The target is a DUF3106 domain-containing protein from Flaviaesturariibacter, or possibly one domain of it: MTPDQMRTRLAELQEEWKKYEYLVKARFPTDAEWKAFQQANREQLERARQLKEELIRLRWSLLSEDEKQKARDINRMMRDDSEGPKP

The starting design is a 90-residue minibinder: SSPEDERLKKNIEFLLKQLKRMLADPAATKAERKHFEWMREKLRKARKSKDPERRRRIFLQVKEFVFRLAEAYPFSPDHQDLARFFKKVS

The two are predicted to dock like this:
């Protein structure tokens, strides 16, 4: 897949993502409401997960090296078992 | 126990509740689950600690992590919500 094909596919996925955005942004005050919402919309939420995974993967392929380094820093922080900066 | 440490404990309990919901979310990606699990383990250590300074240091570590997540993963609404929380309580 060429970079131009990736950008076209990314735009297509971003348009589909708009259909699910309200679902993934929904918030509820109680656990019972949250669980009921997820059960009622499970298939759509799983589709949203798949879209998000593909969006992240395609965006990664198009990121600059500086932008990629931000994600690598995340992984480095997760491997670090220190308890924060020393005083 | 100081008022600052009591508020910190309340913020940690709130975050652990939110992380439980996020880990159960069918829309959570594999990468996002790893992020939430790391935060949960750190916050469990902070909750368990009897040292308020250690609790604060761990909380600040999670805060920095969340701000970097929000920059690196713009399509992850949960990371944006977490960053918004840390801005509010800071």
């Amino acid at each position: 897949m060429t970079p131009d094909q990736m950008r076209t596919r990314l735009a297509e996925l971003q348009e589909e993502w708009k259909k699910y955005e309200y679902l993934v942004k929904a918030r509820f005050p109680t656990d019972a409401e949250w669980k009921a919402f997820q059960q009622a919309n499970r298939e759509q939420l799983e589709r949203a997960r798949q879209l998000k995974e593909e969006l992240i993967r395609l965006r990664w392929s198009l990121l600059s090296e500086d932008e990629k380094q931000k994600a690598r820093d995340i992984n480095r922080m997760m491997r670090d078992d220190s308890e924060g900066p020393k005083p | 126990s100081s008022p600052e440490d009591e508020r910190l404990k309340k913020n940690i309990e709130f975050l652990l509740k939110q992380l439980k919901r996020m880990l159960a979310d069918p829309a959570a990606t594999k990468a996002e689950r790893k992020h939430f699990e790391w935060m949960r383990e750190k916050l469990r250590k902070a909750r368990k600690s009897k040292d308020p300074e250690r609790r604060r240091r761990i909380f600040l570590q999670v805060k920095e992590f969340v701000f970097r997540l929000a920059e690196a993963y713009p399509f992850s609404p949960d990371h944006q919500d977490l960053a918004r929380f840390f801005k509010k309580v800071s």

The site is largely helical. Target Trp34, Leu45, Ile74, Met77 and Met78 offer nonpolar surface, while Lys52 and Arg59 supply positive charge. Target loops around Arg27 and Glu83 add further charges and exposed backbone. Every structure and binding effect described here is computed rather than measured. Each variant is made from, and compared with, the best design so far, called the baseline.

## Variant 1: K17H, R21V, E64M

The K17H, R21V, E64M variant is predicted to bind far less tightly than the baseline, and yields no reliable pose. Binder Arg21 normally hydrogen-bonds to the backbone of target Phe28 and Pro29, pairs with Asp31 and rests against Trp34. Valine cannot supply those polar interactions, a plausible cause, though the other changes may contribute.

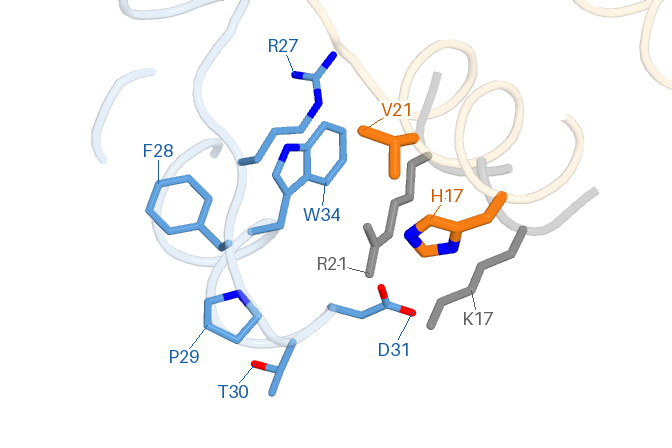
R21V and K17H near target Phe28, Pro29, Asp31 and Trp34, with old side chains gray, new ones orange and target residues blue. These views use one predicted model apiece and draw its polar contacts as dashes; the discussion ignores those that don't recur across predictions.

## Variant 2: A27G, K34Q, R68V

If the binder carries A27G, K34Q and R68V, it is expected to bind less strongly. Gly27 keeps the backbone hydrogen bond to target Lys52 but has no methyl group to lay against Leu45. Binder position 68 trades target Met77 for Ile74, and position 34 stays marginal. Thinner packing around target Leu45, which binder Pro26 also leaves, may explain the decline.

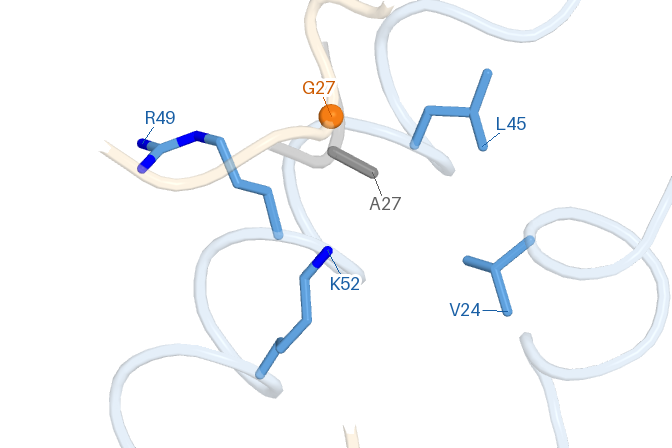
A27G beside target Leu45, Arg49 and Lys52.

## Variant 3: K17F, E32D, L69T

K17F, E32D and L69T leave the binder with weaker predicted binding. Asp32 retains the salt bridge to target Lys52 but, being shorter, no longer lies along it. Thr69 still meets target Ile74, and Phe17 only grazes target Asp31. Reduced packing is a possible cause, but no change is isolated.

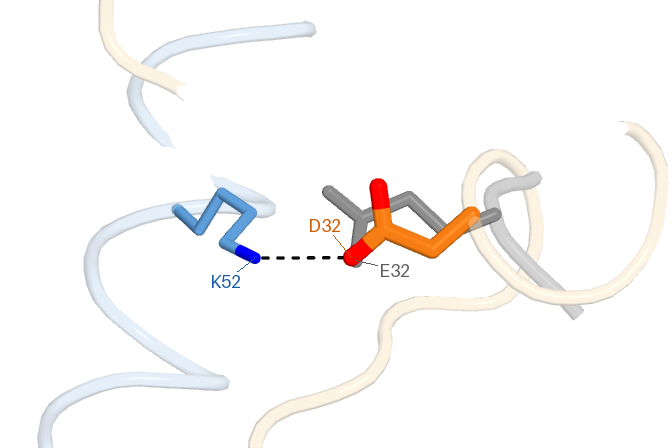
E32D beside target Lys52.

## Variant 4: E37L, F75E, D81A

With E37L, F75E and D81A, the modelled interaction is severely undermined, and the binder cannot be placed with confidence. The changes remove the Phe75 ring from target Gln14, Leu55 and Arg59, along with the Asp81 salt bridge to target Arg27. Binder Glu37 has no stable contact to lose. Their separate costs are unresolved.

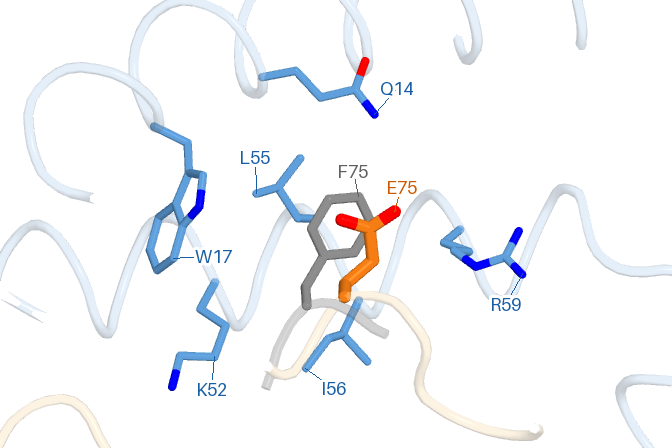
F75E among target Gln14, Leu55, Ile56 and Arg59.

## Variant 5: F75D

What F75D does is sharply reduce predicted binding. Asp75 forms a salt bridge with target Arg59 and still touches Leu55, but gives up the ring's packing against Gln14 and Arg59. An ion pair on so short a side chain apparently cannot repay the lost surface.

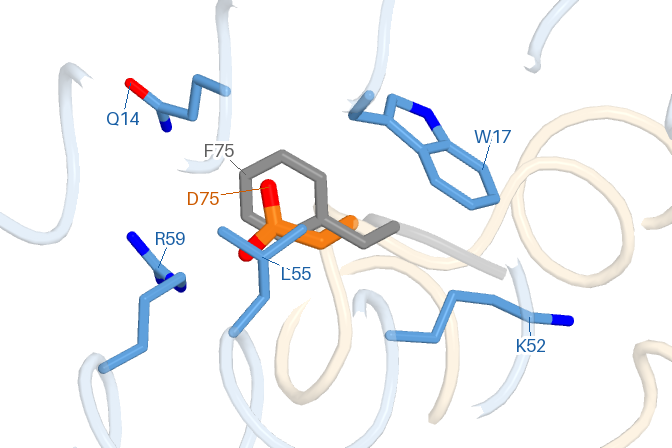
F75D among target Gln14, Leu55 and Arg59.

## Variant 6: A28E

A28E merits attention because it impairs computed binding. Alanine and glutamate alike only brush target Arg49, and no salt bridge forms. Elsewhere, binder Pro26 and Ala72 part from target Arg42 and Lys70 respectively, but the local contacts do not explain the result.

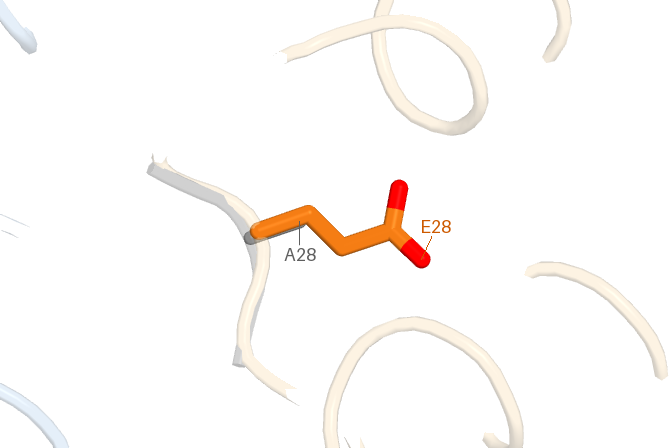
A28E, with no target residue near enough to draw.

## Variant 7: R54I

The R54I variant is predicted to bind about as tightly as the baseline, and is not carried forward. The salt bridge to target Glu83 disappears, as do neighbouring contacts with that loop, while binder Trp38 gains contact with target Asp81. The ion pair seems dispensable, or its loss is offset.

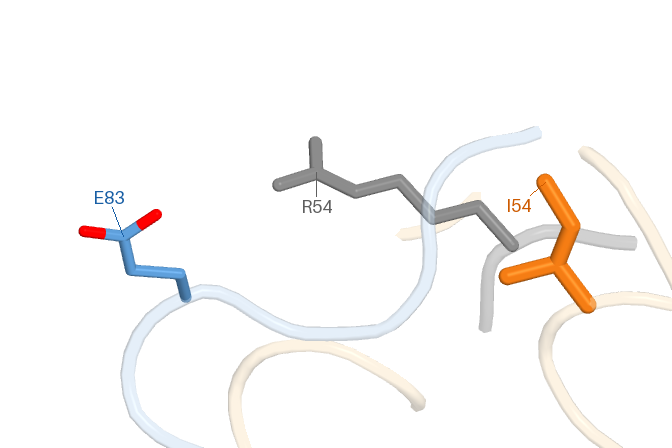
R54I beside target Glu83.

## Variant 8: R21I, K42H, L69I

If the binder takes R21I, K42H and L69I, it is expected to bind far less strongly. No dependable complex emerges. Isoleucine cannot reproduce the polar network of binder Arg21, and His42 may not reach the backbone of target Ser82 as lysine does. Either loss could matter.

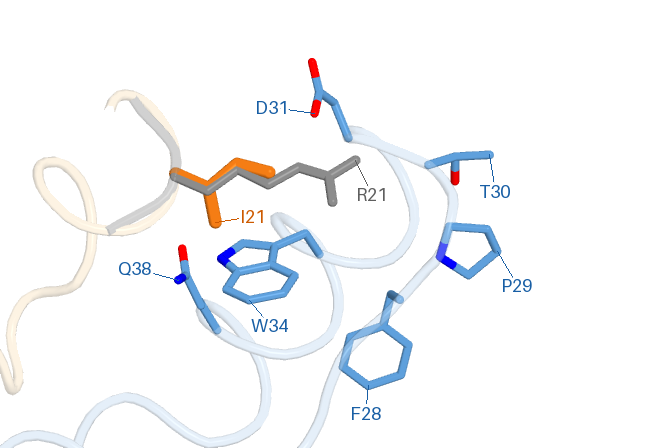
R21I, laid onto the baseline's pose, near target Phe28, Pro29, Asp31 and Trp34.

## Variant 9: E64T, L69I, P77L

E64T, L69I and P77L leave the binder holding less tightly, by prediction. Thr64 and Ile69 keep their target partners, Met77 and Ile74. Leu77 exchanges target Lys25 for Trp17 and Glu21. Meanwhile binder Arg21 loses its bonds to target Pro29 and Asp31 and nears the like-charged Arg27, suggesting an unfavorable shift in seating.

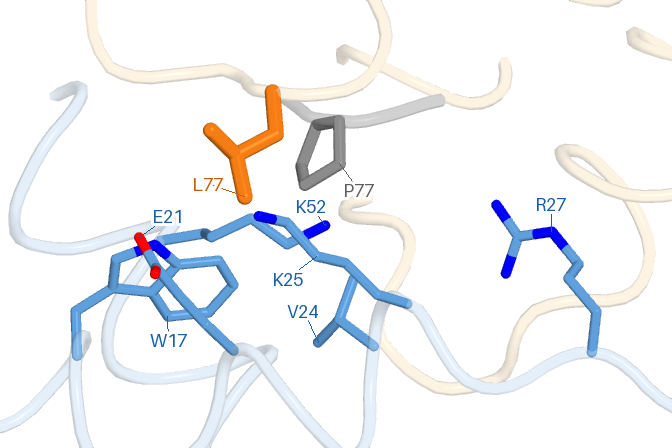
P77L near target Trp17, Glu21 and Lys25.

## Variant 10: E32L, R33Q, R57K

Owing to E32L, R33Q and R57K, the computed interaction is greatly weakened, with no trustworthy pose. Gln33 should relieve repulsion from target Arg49, and binder Arg57 is peripheral in the baseline. Suspicion therefore falls on Leu32, which cannot form an ion pair with target Lys52, although it is not tested alone.

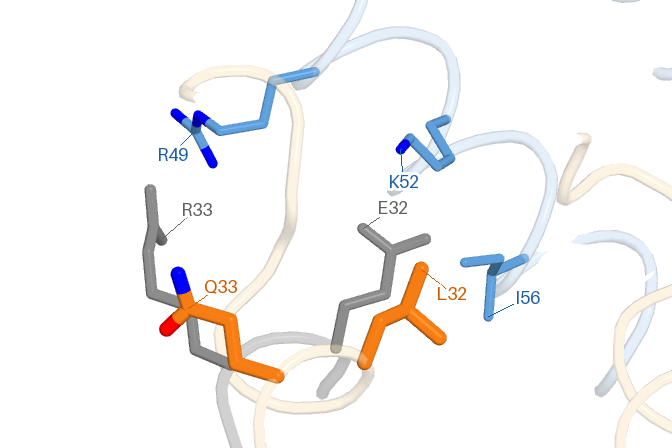
E32L and R33Q near target Arg49, Lys52 and Ile56.

## Variant 11: D81P

The effect of D81P is to cut predicted binding steeply, leaving the binder's placement uncertain. Proline removes the salt bridge to target Arg27 and, lacking an amide hydrogen, may also distort the binder's fourth helix. Charge and backbone effects cannot be separated here.

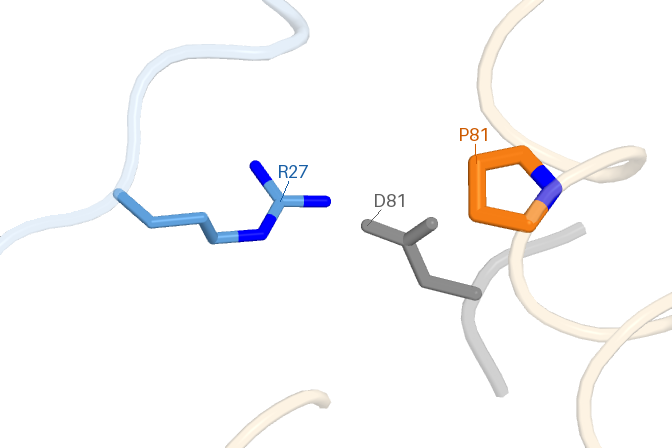
D81P beside target Arg27.

## Variant 12: M22F

M22F merits attention because it improves computed binding. Met22, in the binder's first helix, has no persistent target contact, whereas Phe22 settles against target Trp34. A rigid ring meeting the broad indole surface plausibly accounts for the gain, despite binder Ala72 losing target Lys70. This variant becomes the baseline.

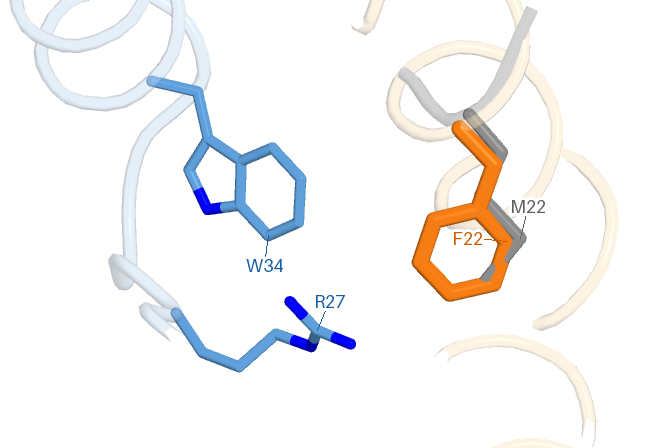
M22F near target Arg27 and Trp34.

## Variant 13: R21Q, A72G, D81N

The R21Q, A72G, D81N variant is predicted to bind far less tightly than the baseline, and finds no convincing pose. Neutral amides replace the partners of target Asp31 and Arg27, so polarity without charge may be insufficient. Gly72 has little contact to lose but could loosen the binder's third helix.

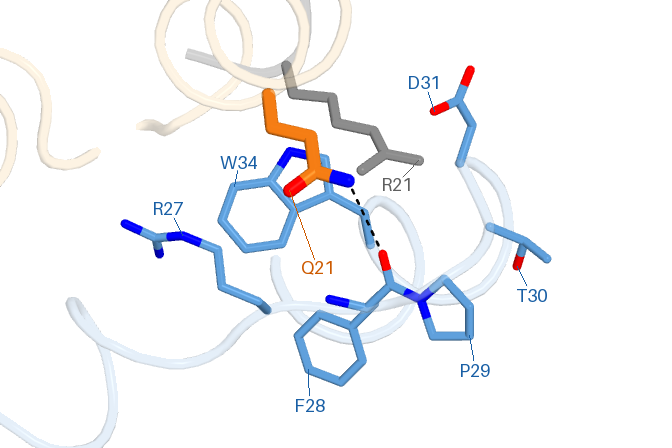
R21Q near target Arg27, Phe28, Pro29, Asp31 and Trp34.

## Variant 14: A27S

If the binder receives A27S, it is expected to bind more strongly. Like alanine, serine in this loop touches target Leu45 and hydrogen-bonds through its backbone to Lys52. The hydroxyl makes no evident new bond, so the contacts leave the gain unexplained. Ser27 joins Phe22 in the baseline.

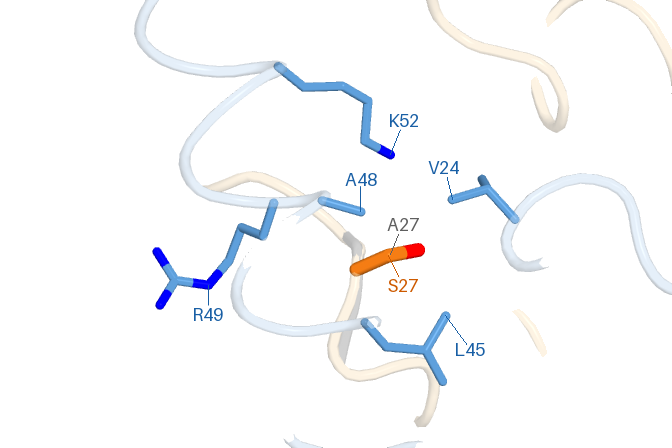
A27S beside target Leu45, Ala48, Arg49 and Lys52.

## Variant 15: A31V, F65I, F75E

A31V, F65I and F75E leave the binder with tighter predicted binding, and all enter the baseline. Val31 makes no regular target contact, and Ile65 keeps target Met77 and Met78 while releasing Ile74. Glu75 lies against target Leu55, Ile56 and Arg59 and forms a salt bridge with the arginine.

Glutamate, longer than aspartate, may better combine packing with charge pairing. Yet F75E also appears in variant 4, which fares badly, perhaps through its accompanying D81A. The credit here belongs to the combination.

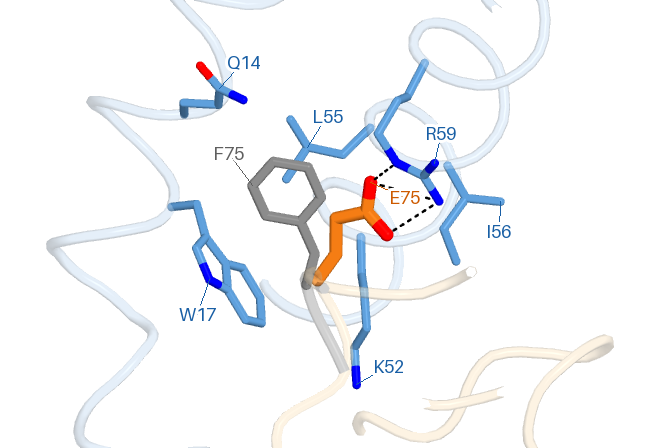
F75E among target Leu55, Ile56 and Arg59.

## Variant 16: A28L

With A28L, the modelled interaction is essentially undisturbed, and the baseline stands. Leucine, too, merely skims target Arg49. Binder Lys30 gains a backbone hydrogen bond to target Glu53 while binder Arg57 loses its bond to target Glu83, possibly an even trade.

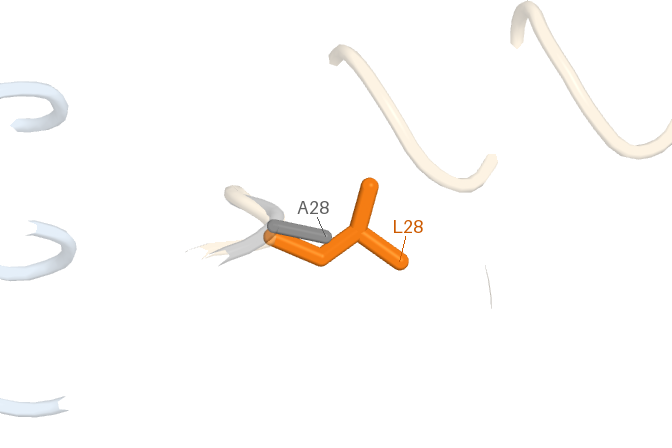
A28L, with no target residue within drawing range.

## Variant 17: L69V

What L69V does is leave predicted binding about where it is, and the change is not kept. Valine still meets target Ile74, so a smaller aliphatic group appears sufficient. Binder Arg57 again loses its bond to the target Glu83 backbone without evident cost.

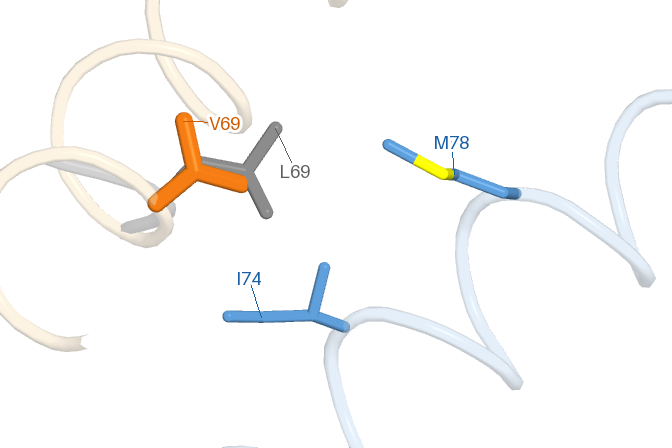
L69V beside target Ile74 and Met78.

## The resulting design

The best design is variant 15, which carries M22F, A27S, A31V, F65I and F75E. It is predicted to bind far better than the starting design, with a confidently modelled interface.

Its sequence is: SSPEDERLKKNIEFLLKQLKRFLADPSATKVERKHFEWMREKLRKARKSKDPERRRRIFLQVKEIVFRLAEAYPESPDHQDLARFFKKVS

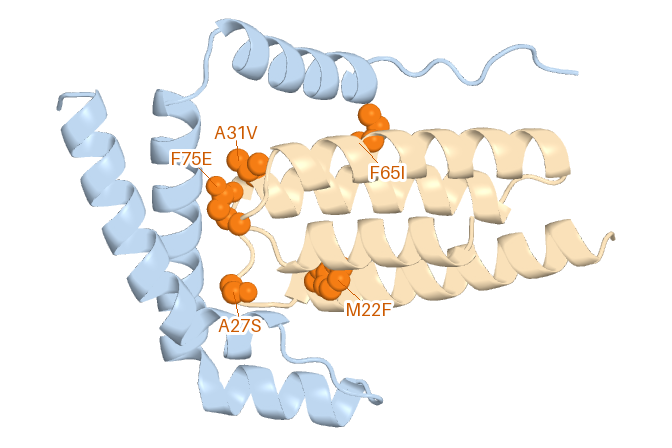
The final complex, with the target pale blue, the binder pale orange and side chains that differ from the start as orange spheres.

## What the target asks of a binder

The predictions favor charged binder residues matched to target partners: Arg21 for Asp31 and the adjacent loop backbone, Glu32 for Lys52, and Asp78 and Asp81 for Arg27. Much of this evidence comes from combined changes, and Asp78 is untested. Binder His35, Trp38, Ile65, Arg68 and an aliphatic residue at 69 cover the target's Ile74, Met77 and Met78 patch.

They also favor serine at binder position 27 and phenylalanine at 22, although the ring's contact with target Trp34 is not a steady feature of the final complex. Position 75 appears to need enough length to pack against target Arg59, from phenylalanine or, in suitable company, glutamate. Position 54 tolerates losing its charge.

The changes to avoid on predicted binding are aspartate at 75, proline at 81 and glutamate at 28. With less certainty, the same holds for replacing binder Arg21 or Pro77, shortening or neutralizing Glu32, and placing glycine at 27.